# Reading a minibinder's interface with a CRM domain protein

The starting design is an 89-residue minibinder that lays two helices against a CRM domain-containing protein from Opitutae, possibly just one domain of it. All structures and binding effects here are calculated, with none measured.

Target sequence: MNRASPGKVRKNLKSIAKTRPVDVKVGKRGITRALLLEVRKPLDKDGIVKVSLNAKKQIRIDQAKELEEELQAELISMIGKTASFARES

Starting binder: SSEEEERKRELMRLVDEAEATMRRVDELKDKFEEGGGKSENAEEIEDLYDRAEDAFELFTREAHYGRIEPMRRILEEIKRLYEKLRALL

The predicted pose of the binder on its target:
Amino acid sequence: MNRASPGKVRKNLKSIAKTRPVDVKVGKRGITRALLLEVRKPLDKDGIVKVSLNAKKQIRIDQAKELEEELQAELISMIGKTASFARES
Amino acid sequence: SSEEEERKRELMRLVDEAEATMRRVDELKDKFEEGGGKSENAEEIEDLYDRAEDAFELFTREAHYGRIEPMRRILEEIKRLYEKLRALL
């Protein structure tokens, strides 16, 4: 069984994020407690979650930072409206 | 096999190209926002940007399922939307 180094695991997660479908879409209410519970599930299960941020770009940037803090997760990709987060090891 | 390896390489080539194109779309949107987001074409610019983001989300879904021909068609659409945005900005 091949073991992957921590850096190689993170690089693999970034690659997986490229083709992962959106798990959760952020609605008009923004980052709510209910949303955080929804986002936590795939993050806990798979170690990665992809979120669609339905707001103007500067607001999306702020929301991504808020999600990093609330989930204690690392933003690994942000392209267009989508942001992918990996669970901190 | 040679055919499967070529298919996997083509799939990832398309993914990388779509991501690069969307980064260029995001750069154009950044320039529009830095200019105050005011233009006679503001509604069209926002519409084209939203359509490009929607197309990229659909592209990512097709990529997840390995559907190369739909991926090619959607990528062409993203590029077309990029060029229209570029012409307005």
């Amino acid at each position: 069984m091949n073991r992957a180094s921590p850096g190689k695991v993170r690089k693999n997660l970034k690659s997986i994020a490229k083709t992962r479908p959106v798990d959760v879409k952020v609605g008009k209410r923004g980052i709510t407690r209910a949303l955080l519970l929804e986002v936590r599930k795939p993050l806990d299960k798979d170690g990665i979650v992809k979120v669609s941020l339905n707001a103007k770009k500067q607001i999306r940037i702020d929301q991504a930072k808020e999600l990093e803090e609330e989930l204690q997760a690392e933003l690994i990709s942000m392209i267009g409206k989508t942001a992918s987060f990996a669970r901190e090891s | 096999s040679s055919e499967e390896e070529e298919r996997k390489r083509e799939l990832m080539r398309l993914v990388d190209e779509a991501e690069a194109t969307m980064r260029r779309v995001d750069e154009l949107k950044d320039k529009f926002e830095e200019g105050g987001g005011k233009s006679e074409n503001a509604e069209e610019i926002e519409d084209l940007y939203d359509r490009a983001e929607d197309a990229f989300e659909l592209f990512t879904r097709e990529a997840h399922y390995g559907r190369i021909e739909p991926m090619r068609r959607i990528l062409e659409e993203i590029k077309r939307l990029y060029e229209k945005l570029r012409a307005l900005l």

The binder's first helix runs past target Lys18, Ile79, Gly80 and Lys57. Its second covers target Thr19, Pro21, Val22 and Ile79, and pairs glutamates with target Lys25 and Arg60. Each trial mutates the template, meaning the best design so far.

## Trial 1: Position 26

Can aspartate 26 to lysine be regarded as beneficial for engaging the target?

Result: No, it is predicted to be highly detrimental. Binder Asp26, in the first helix, hydrogen-bonds to the backbone of target Gly80. With lysine, no reliable binding arrangement emerges. A positive charge probably sits badly near target Lys57 and Arg60.

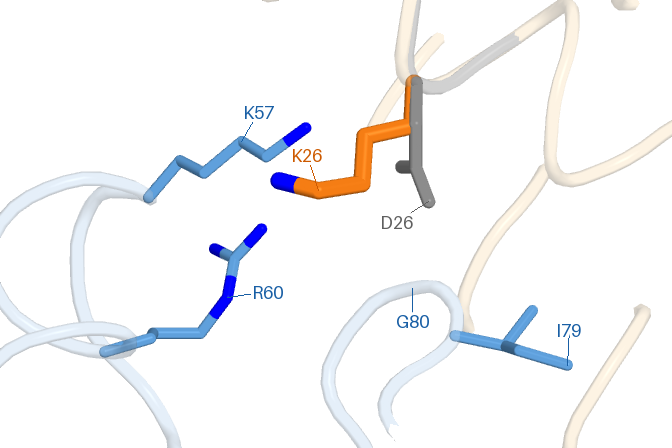
Aspartate 26 to lysine, overlaid on the template's pose near target Lys57, Arg60, Ile79 and Gly80, with the old side chain gray, the new orange and target residues blue. Each close-up shows one of several predicted models, with close polar atoms joined by dashes; the description keeps to bonds found in a majority of the models.

## Trial 2: Positions 26 and 63

Is a colleague right that aspartate 26 to glutamate, with alanine 63 to arginine, weakens binding?

Result: Yes, predicted binding is far poorer. The complex becomes uncertain. Glutamate keeps the charge but may overreach target Gly80, while arginine adds bulk where the second helix's Ala63 rests on target Thr19. Either could be responsible.

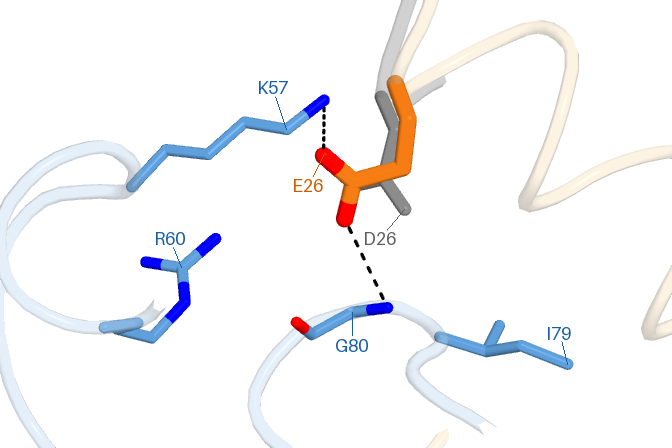
Aspartate 26 to glutamate near target Lys57, Arg60, Ile79 and Gly80.

## Trial 3: Positions 30 and 64

Does aspartate 30 to glutamate, with histidine 64 to methionine, compromise binding?

Result: Yes, severely in the prediction. Binder Asp30 forms a salt bridge with target Lys57, while binder His64 touches target Pro21 and hydrogen-bonds to the Thr19 backbone. Methionine cannot donate that bond, and glutamate shifts the charge outward, but without a trustworthy pose both explanations remain guesses.

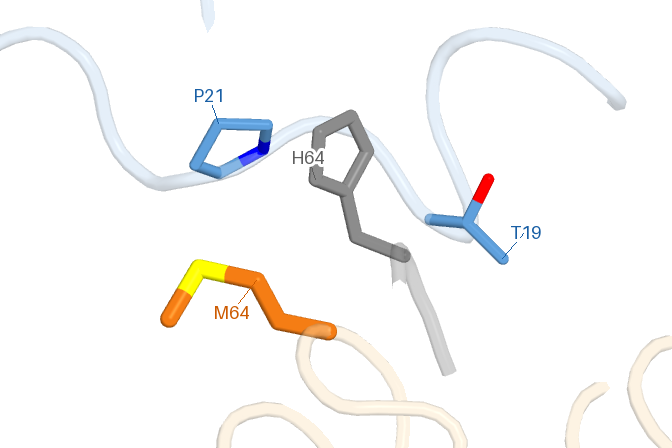
Histidine 64 to methionine beside target Thr19 and Pro21.

## Trial 4: Position 23

Does arginine 23 to asparagine make the binder bind better?

Result: No, modelled binding stays about the same. Both side chains only graze target Ile79 from the first helix, so little seems to be gained or lost. The template keeps arginine.

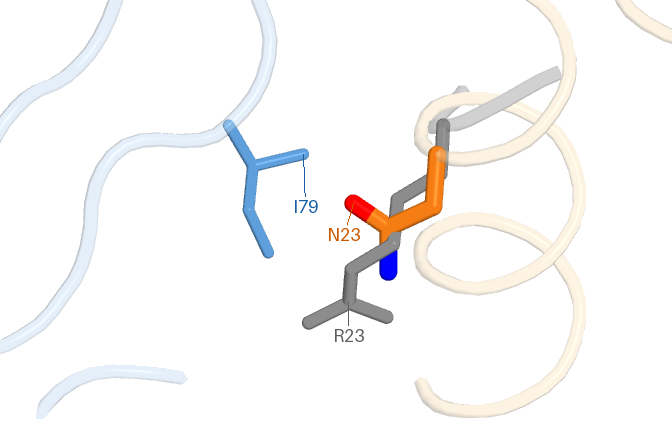
Arginine 23 to asparagine beside target Ile79.

## Trial 5: Positions 56 and 63

Suppose we introduce phenylalanine 56 to asparagine and alanine 63 to methionine. What happens to binding?

Result: Predicted binding decreases sharply. No dependable pose remains. Asparagine removes the ring lying against target Ile79, and methionine may crowd target Thr19. Both are plausible causes, which this pair cannot separate.

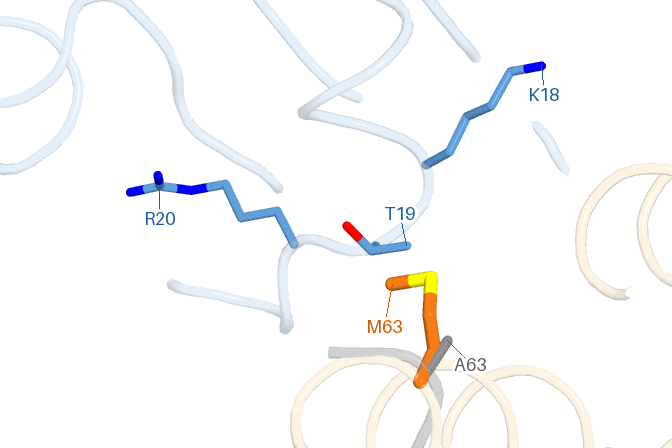
Alanine 63 to methionine, overlaid on the template's pose near target Lys18, Thr19 and Arg20.

## Trial 6: Position 60

How is binding affected by threonine 60 to isoleucine?

Result: Hardly at all, by the calculation. Both branched side chains lean from the second helix onto target Thr19, suggesting that the threonine hydroxyl contributes little. The template stands.

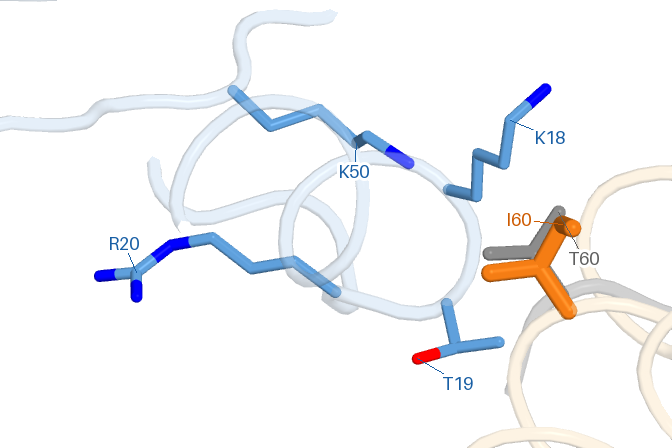
Threonine 60 to isoleucine near target Lys18, Thr19, Arg20 and Lys50.

## Trial 7: Positions 49 and 60

Can tyrosine 49 to serine, with threonine 60 to glycine, be considered beneficial?

Result: Yes, the pair is predicted to help. Binder Tyr49 gives up its hydrogen bond to target Arg60, binder Thr60 gives up target Thr19, and neither replacement makes a lasting contact. However, binder Glu57 gains a hydrogen bond to target Ser52. Smaller side chains may let the second helix settle differently. Both mutations enter the template.

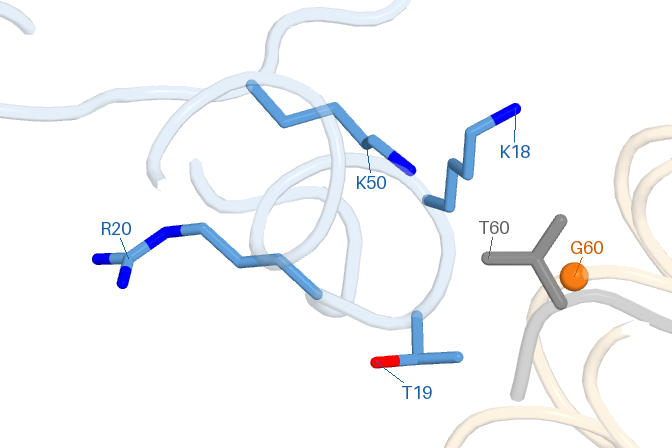
Threonine 60 to glycine near target Lys18, Thr19, Arg20 and Lys50.

## Trial 8: Positions 15 and 54

Is it true that valine 15 to tyrosine, with aspartate 54 to glutamate, binds more poorly than the template?

Result: Yes, the prediction is weaker. Tyrosine keeps valine's packing on target Lys18 and adds a hydrogen bond to its backbone, while glutamate preserves the salt bridge to target Lys81. But binder Glu19 loses its bridge to Lys18, and binder Arg61 approaches the like-charged target Lys25. These indirect costs may outweigh the new bond.

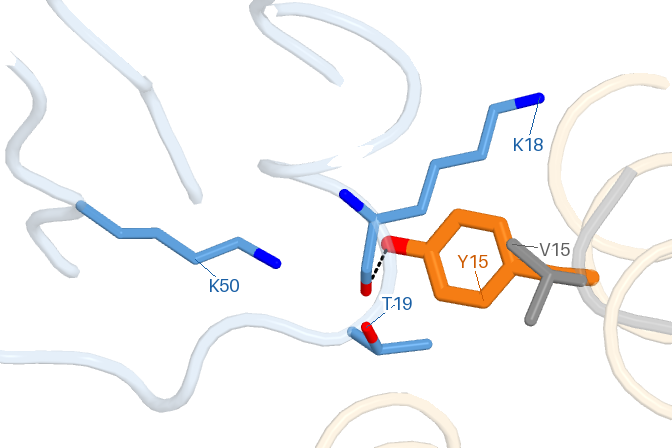
Valine 15 to tyrosine near target Lys18, Thr19 and Lys50.

## Trial 9: Position 60

Does glycine 60 to leucine compromise binding?

Result: It doesn't; it strengthens predicted binding. Where glycine makes no steady contact, leucine packs against target Lys50, although binder His64 loses its hydrogen bond to target Thr19. Leucine suits both a helix and lysine's hydrocarbon stem, and it may reach a surface that isoleucine misses in trial 6. It joins the template.

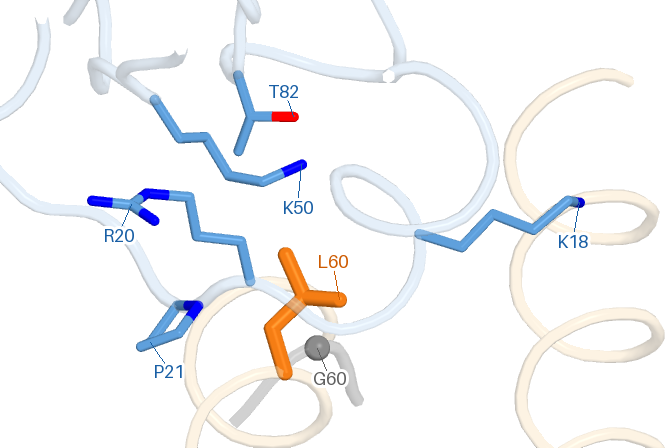
Glycine 60 to leucine near target Lys18, Arg20, Pro21, Lys50 and Thr82.

## Trial 10: Position 53

Does glutamate 53 to asparagine improve binding?

Result: Yes, computed binding goes up. Glutamate's salt bridge to target Arg60 gives way to packing on target Gly80 and Lys81 and a hydrogen bond to the Lys81 backbone. Binder Asp50 replaces Asp54 as that lysine's salt-bridge partner, and binder Phe56 reaches target Thr82. The shorter amide apparently fits this loop better, and it is carried forward.

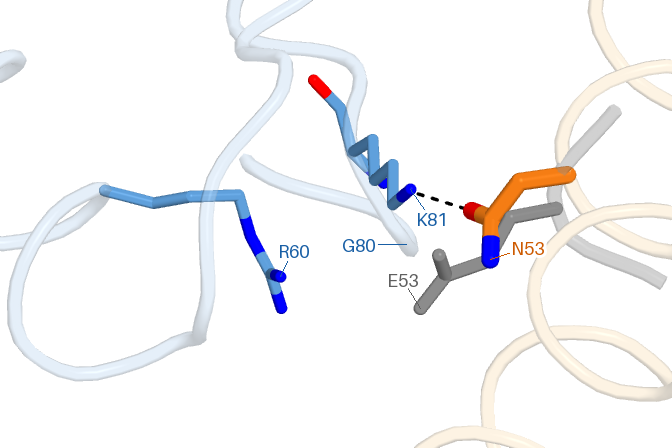
Glutamate 53 to asparagine beside target Arg60, Gly80 and Lys81.

## Trial 11: Positions 33 and 53

If we introduce glutamate 33 to aspartate and asparagine 53 to glutamate, what happens?

Result: Binding is expected to decrease. Binder position 33 only brushes target Lys57 either way. Glu53 restores the bridge to target Arg60, but the backbone bond to target Lys81 disappears, as does binder Phe56's contact with target Thr82. This mirrors trial 10, making position 53 the likelier cause.

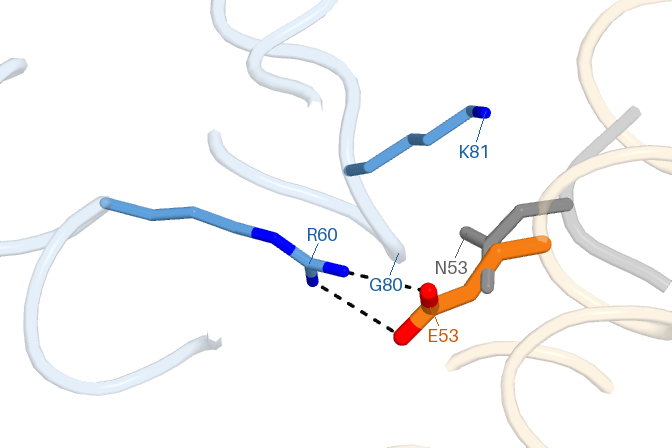
Asparagine 53 to glutamate beside target Arg60, Gly80 and Lys81.

## Trial 12: Positions 19 and 46

How is binding affected by glutamate 19 to alanine and glutamate 46 to tyrosine?

Result: Very negatively, according to the model. Binder Glu19 bridges to target Lys18 and packs on Ile79, while binder Glu46 bridges to target Lys56. The variant cannot be placed reliably, perhaps because each helix loses an acidic anchor.

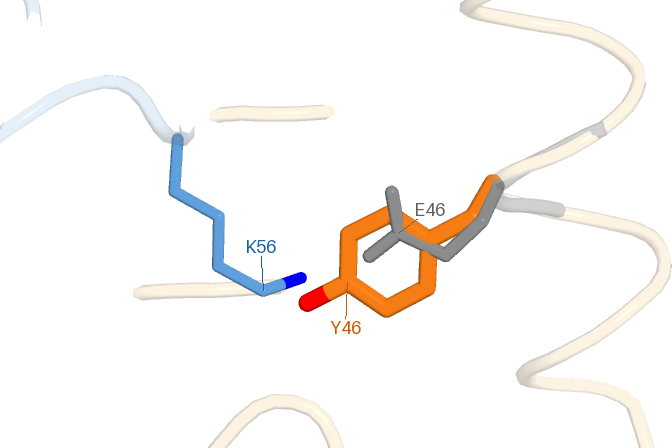
Glutamate 46 to tyrosine, overlaid on the template's pose beside target Lys56.

## Trial 13: Positions 15 and 30

Can valine 15 to glutamate, with aspartate 30 to tryptophan, be regarded as beneficial?

Result: No, the predicted harm is large. Binder Val15's nonpolar contact with target Lys18 is exchanged for a charge, and binder Asp30's bridge to target Lys57 for a bulky ring. No convincing complex results, so the blame stays unassigned.

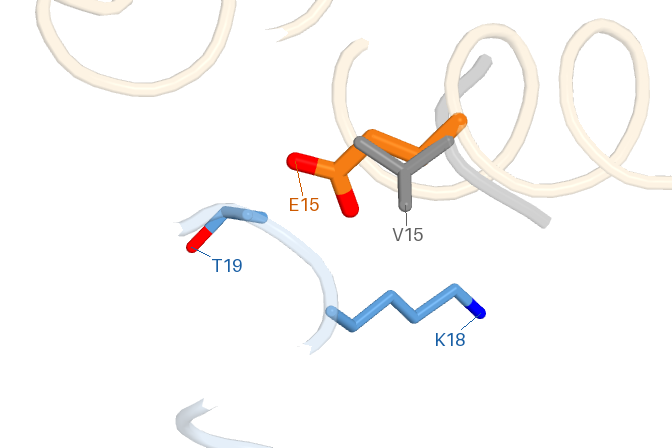
Valine 15 to glutamate beside target Lys18 and Thr19.

## Trial 14: Positions 16 and 56

Would a colleague be right that aspartate 16 to leucine, with phenylalanine 56 to tyrosine, weakens binding?

Result: No, predicted binding is comparable. Leucine trades a salt bridge with target Lys18 for packing, while binder Met12 loses touch with that lysine. Tyrosine covers target Ile79 and Thr82 as phenylalanine does, suggesting either ring serves. Neither mutation is kept.

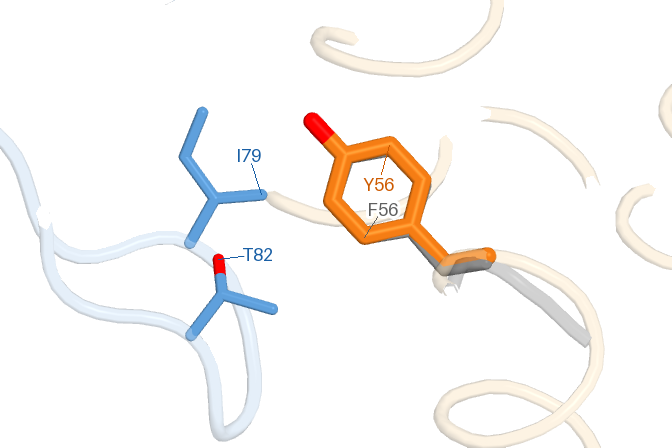
Phenylalanine 56 to tyrosine beside target Ile79 and Thr82.

## Trial 15: Positions 50 and 60

Does aspartate 50 to threonine, with leucine 60 to arginine, compromise binding?

Result: Yes, predicted binding is badly compromised. Threonine drops the salt bridge to target Lys81. The new arginine hydrogen-bonds to target Thr82 but brings positive charge beside target Lys50, where leucine packed. Binder Phe56 also loses target Thr82, and binder Glu57 loses target Ser52. Repulsion and lost contacts probably both contribute.

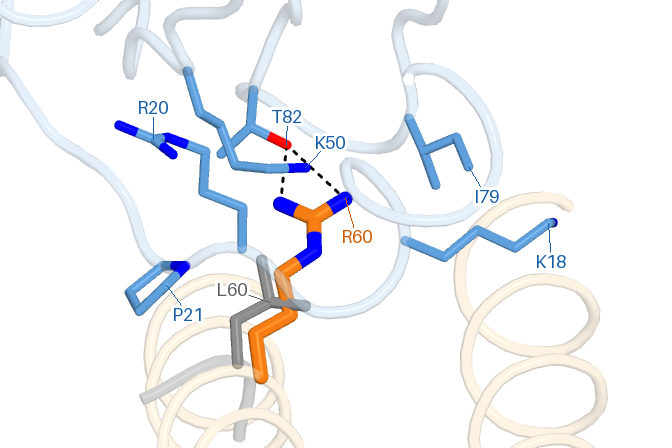
Leucine 60 to arginine near target Lys18, Lys50, Ile79 and Thr82.

## Trial 16: Positions 22 and 23

Does methionine 22 to alanine, with arginine 23 to asparagine, give better binding?

Result: Yes, modelled binding rises. Alanine surrenders most of methionine's contact with target Ile79, but asparagine now packs there and hydrogen-bonds to the target Gly80 backbone. Binder Asp26 gives up its own bond to Gly80 and bridges to target Arg60, while binder Asp30 and Asp50 lose their salt bridges. Asparagine alone changes little on trial 4's earlier template, so alanine may make room for it. Both are kept.

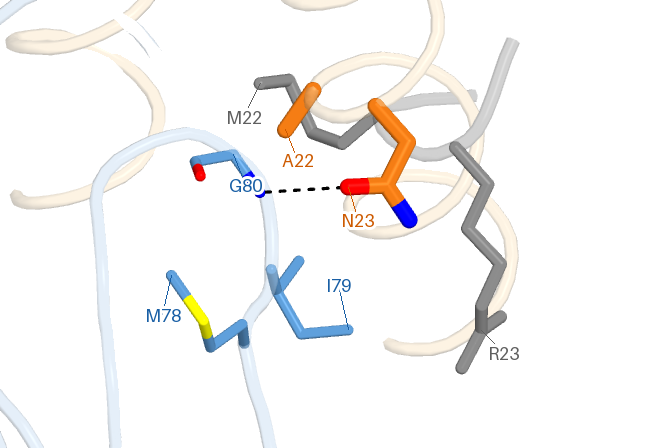
Arginine 23 to asparagine and methionine 22 to alanine near target Met78, Ile79 and Gly80.

## Trial 17: Position 48

What happens to binding if we introduce leucine 48 to alanine?

Result: Predicted binding stays put. Neither side chain reaches the target from this spot in the second helix, which fits the indifference. The template keeps leucine.

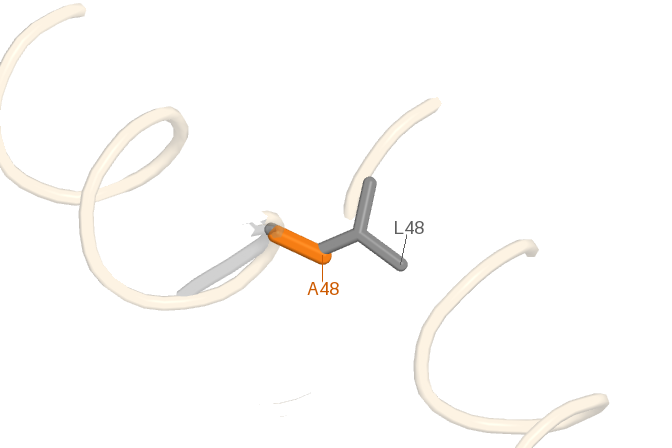
Leucine 48 to alanine, with no target residue near enough to draw.

## Trial 18: Positions 33 and 63

How is binding affected by glutamate 33 to threonine and alanine 63 to glycine?

Result: Negatively, with a large predicted loss. In the template, binder Glu33 rests on target Lys56 and binder Ala63 on target Thr19. Shortening both leaves no credible pose. Lost packing or weakened helices could explain it.

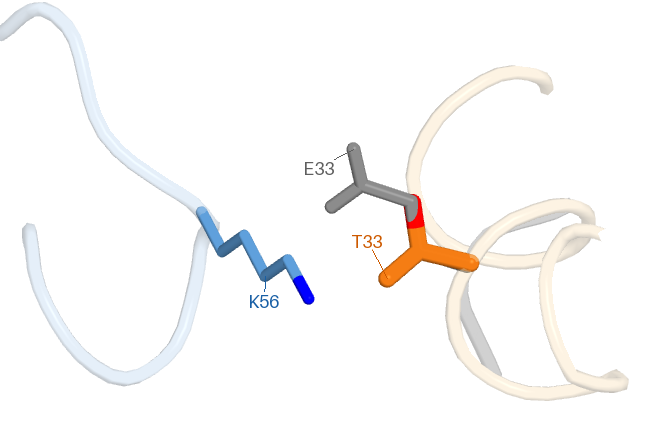
Glutamate 33 to threonine, overlaid on the template's pose beside target Lys56.

## What this target wants

The best design comes from trial 16 and carries Ala22, Asn23, Ser49, Asn53 and Leu60. Its interface is modelled with confidence, and its predicted binding is far better than the starting design's.

Final binder: SSEEEERKRELMRLVDEAEATANRVDELKDKFEEGGGKSENAEEIEDLSDRANDAFELFLREAHYGRIEPMRRILEEIKRLYEKLRALL

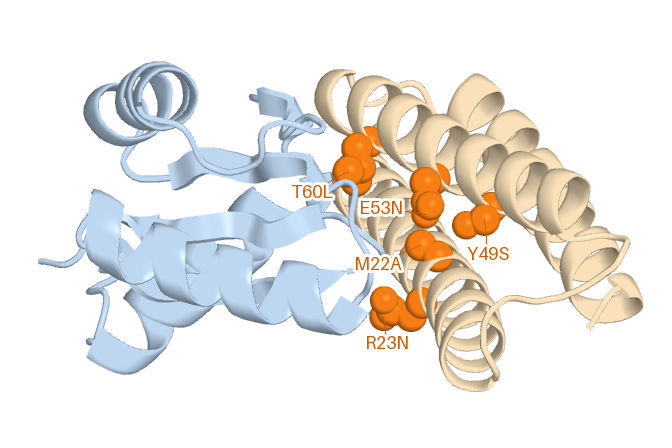
The final complex, with the target pale blue, the binder pale orange and side chains that differ from the start as orange spheres.

The predictions favor acidic residues facing this positively charged surface: binder Asp16 and Glu19 at target Lys18, Asp26 at target Arg60, and Asp54 and Glu57 at target Lys25, with Glu57 also bonding to Ser52. Yet individual salt bridges can be traded. Along the target's Gly80–Lys81 loop, short amides are preferred, at binder position 53 and, alongside a small residue 22, at position 23.

Nonpolar packing completes the interface, with an aromatic ring at binder position 56 over target Ile79 and Thr82, and leucine at 60 against target Lys50. The predictions also favor retaining binder Val15, Asp30, Ala63 and His64, although these are only ever changed in pairs. They argue against positive charge at binder position 26 and probably at 60, and against bulk that may crowd target Thr19 from position 63.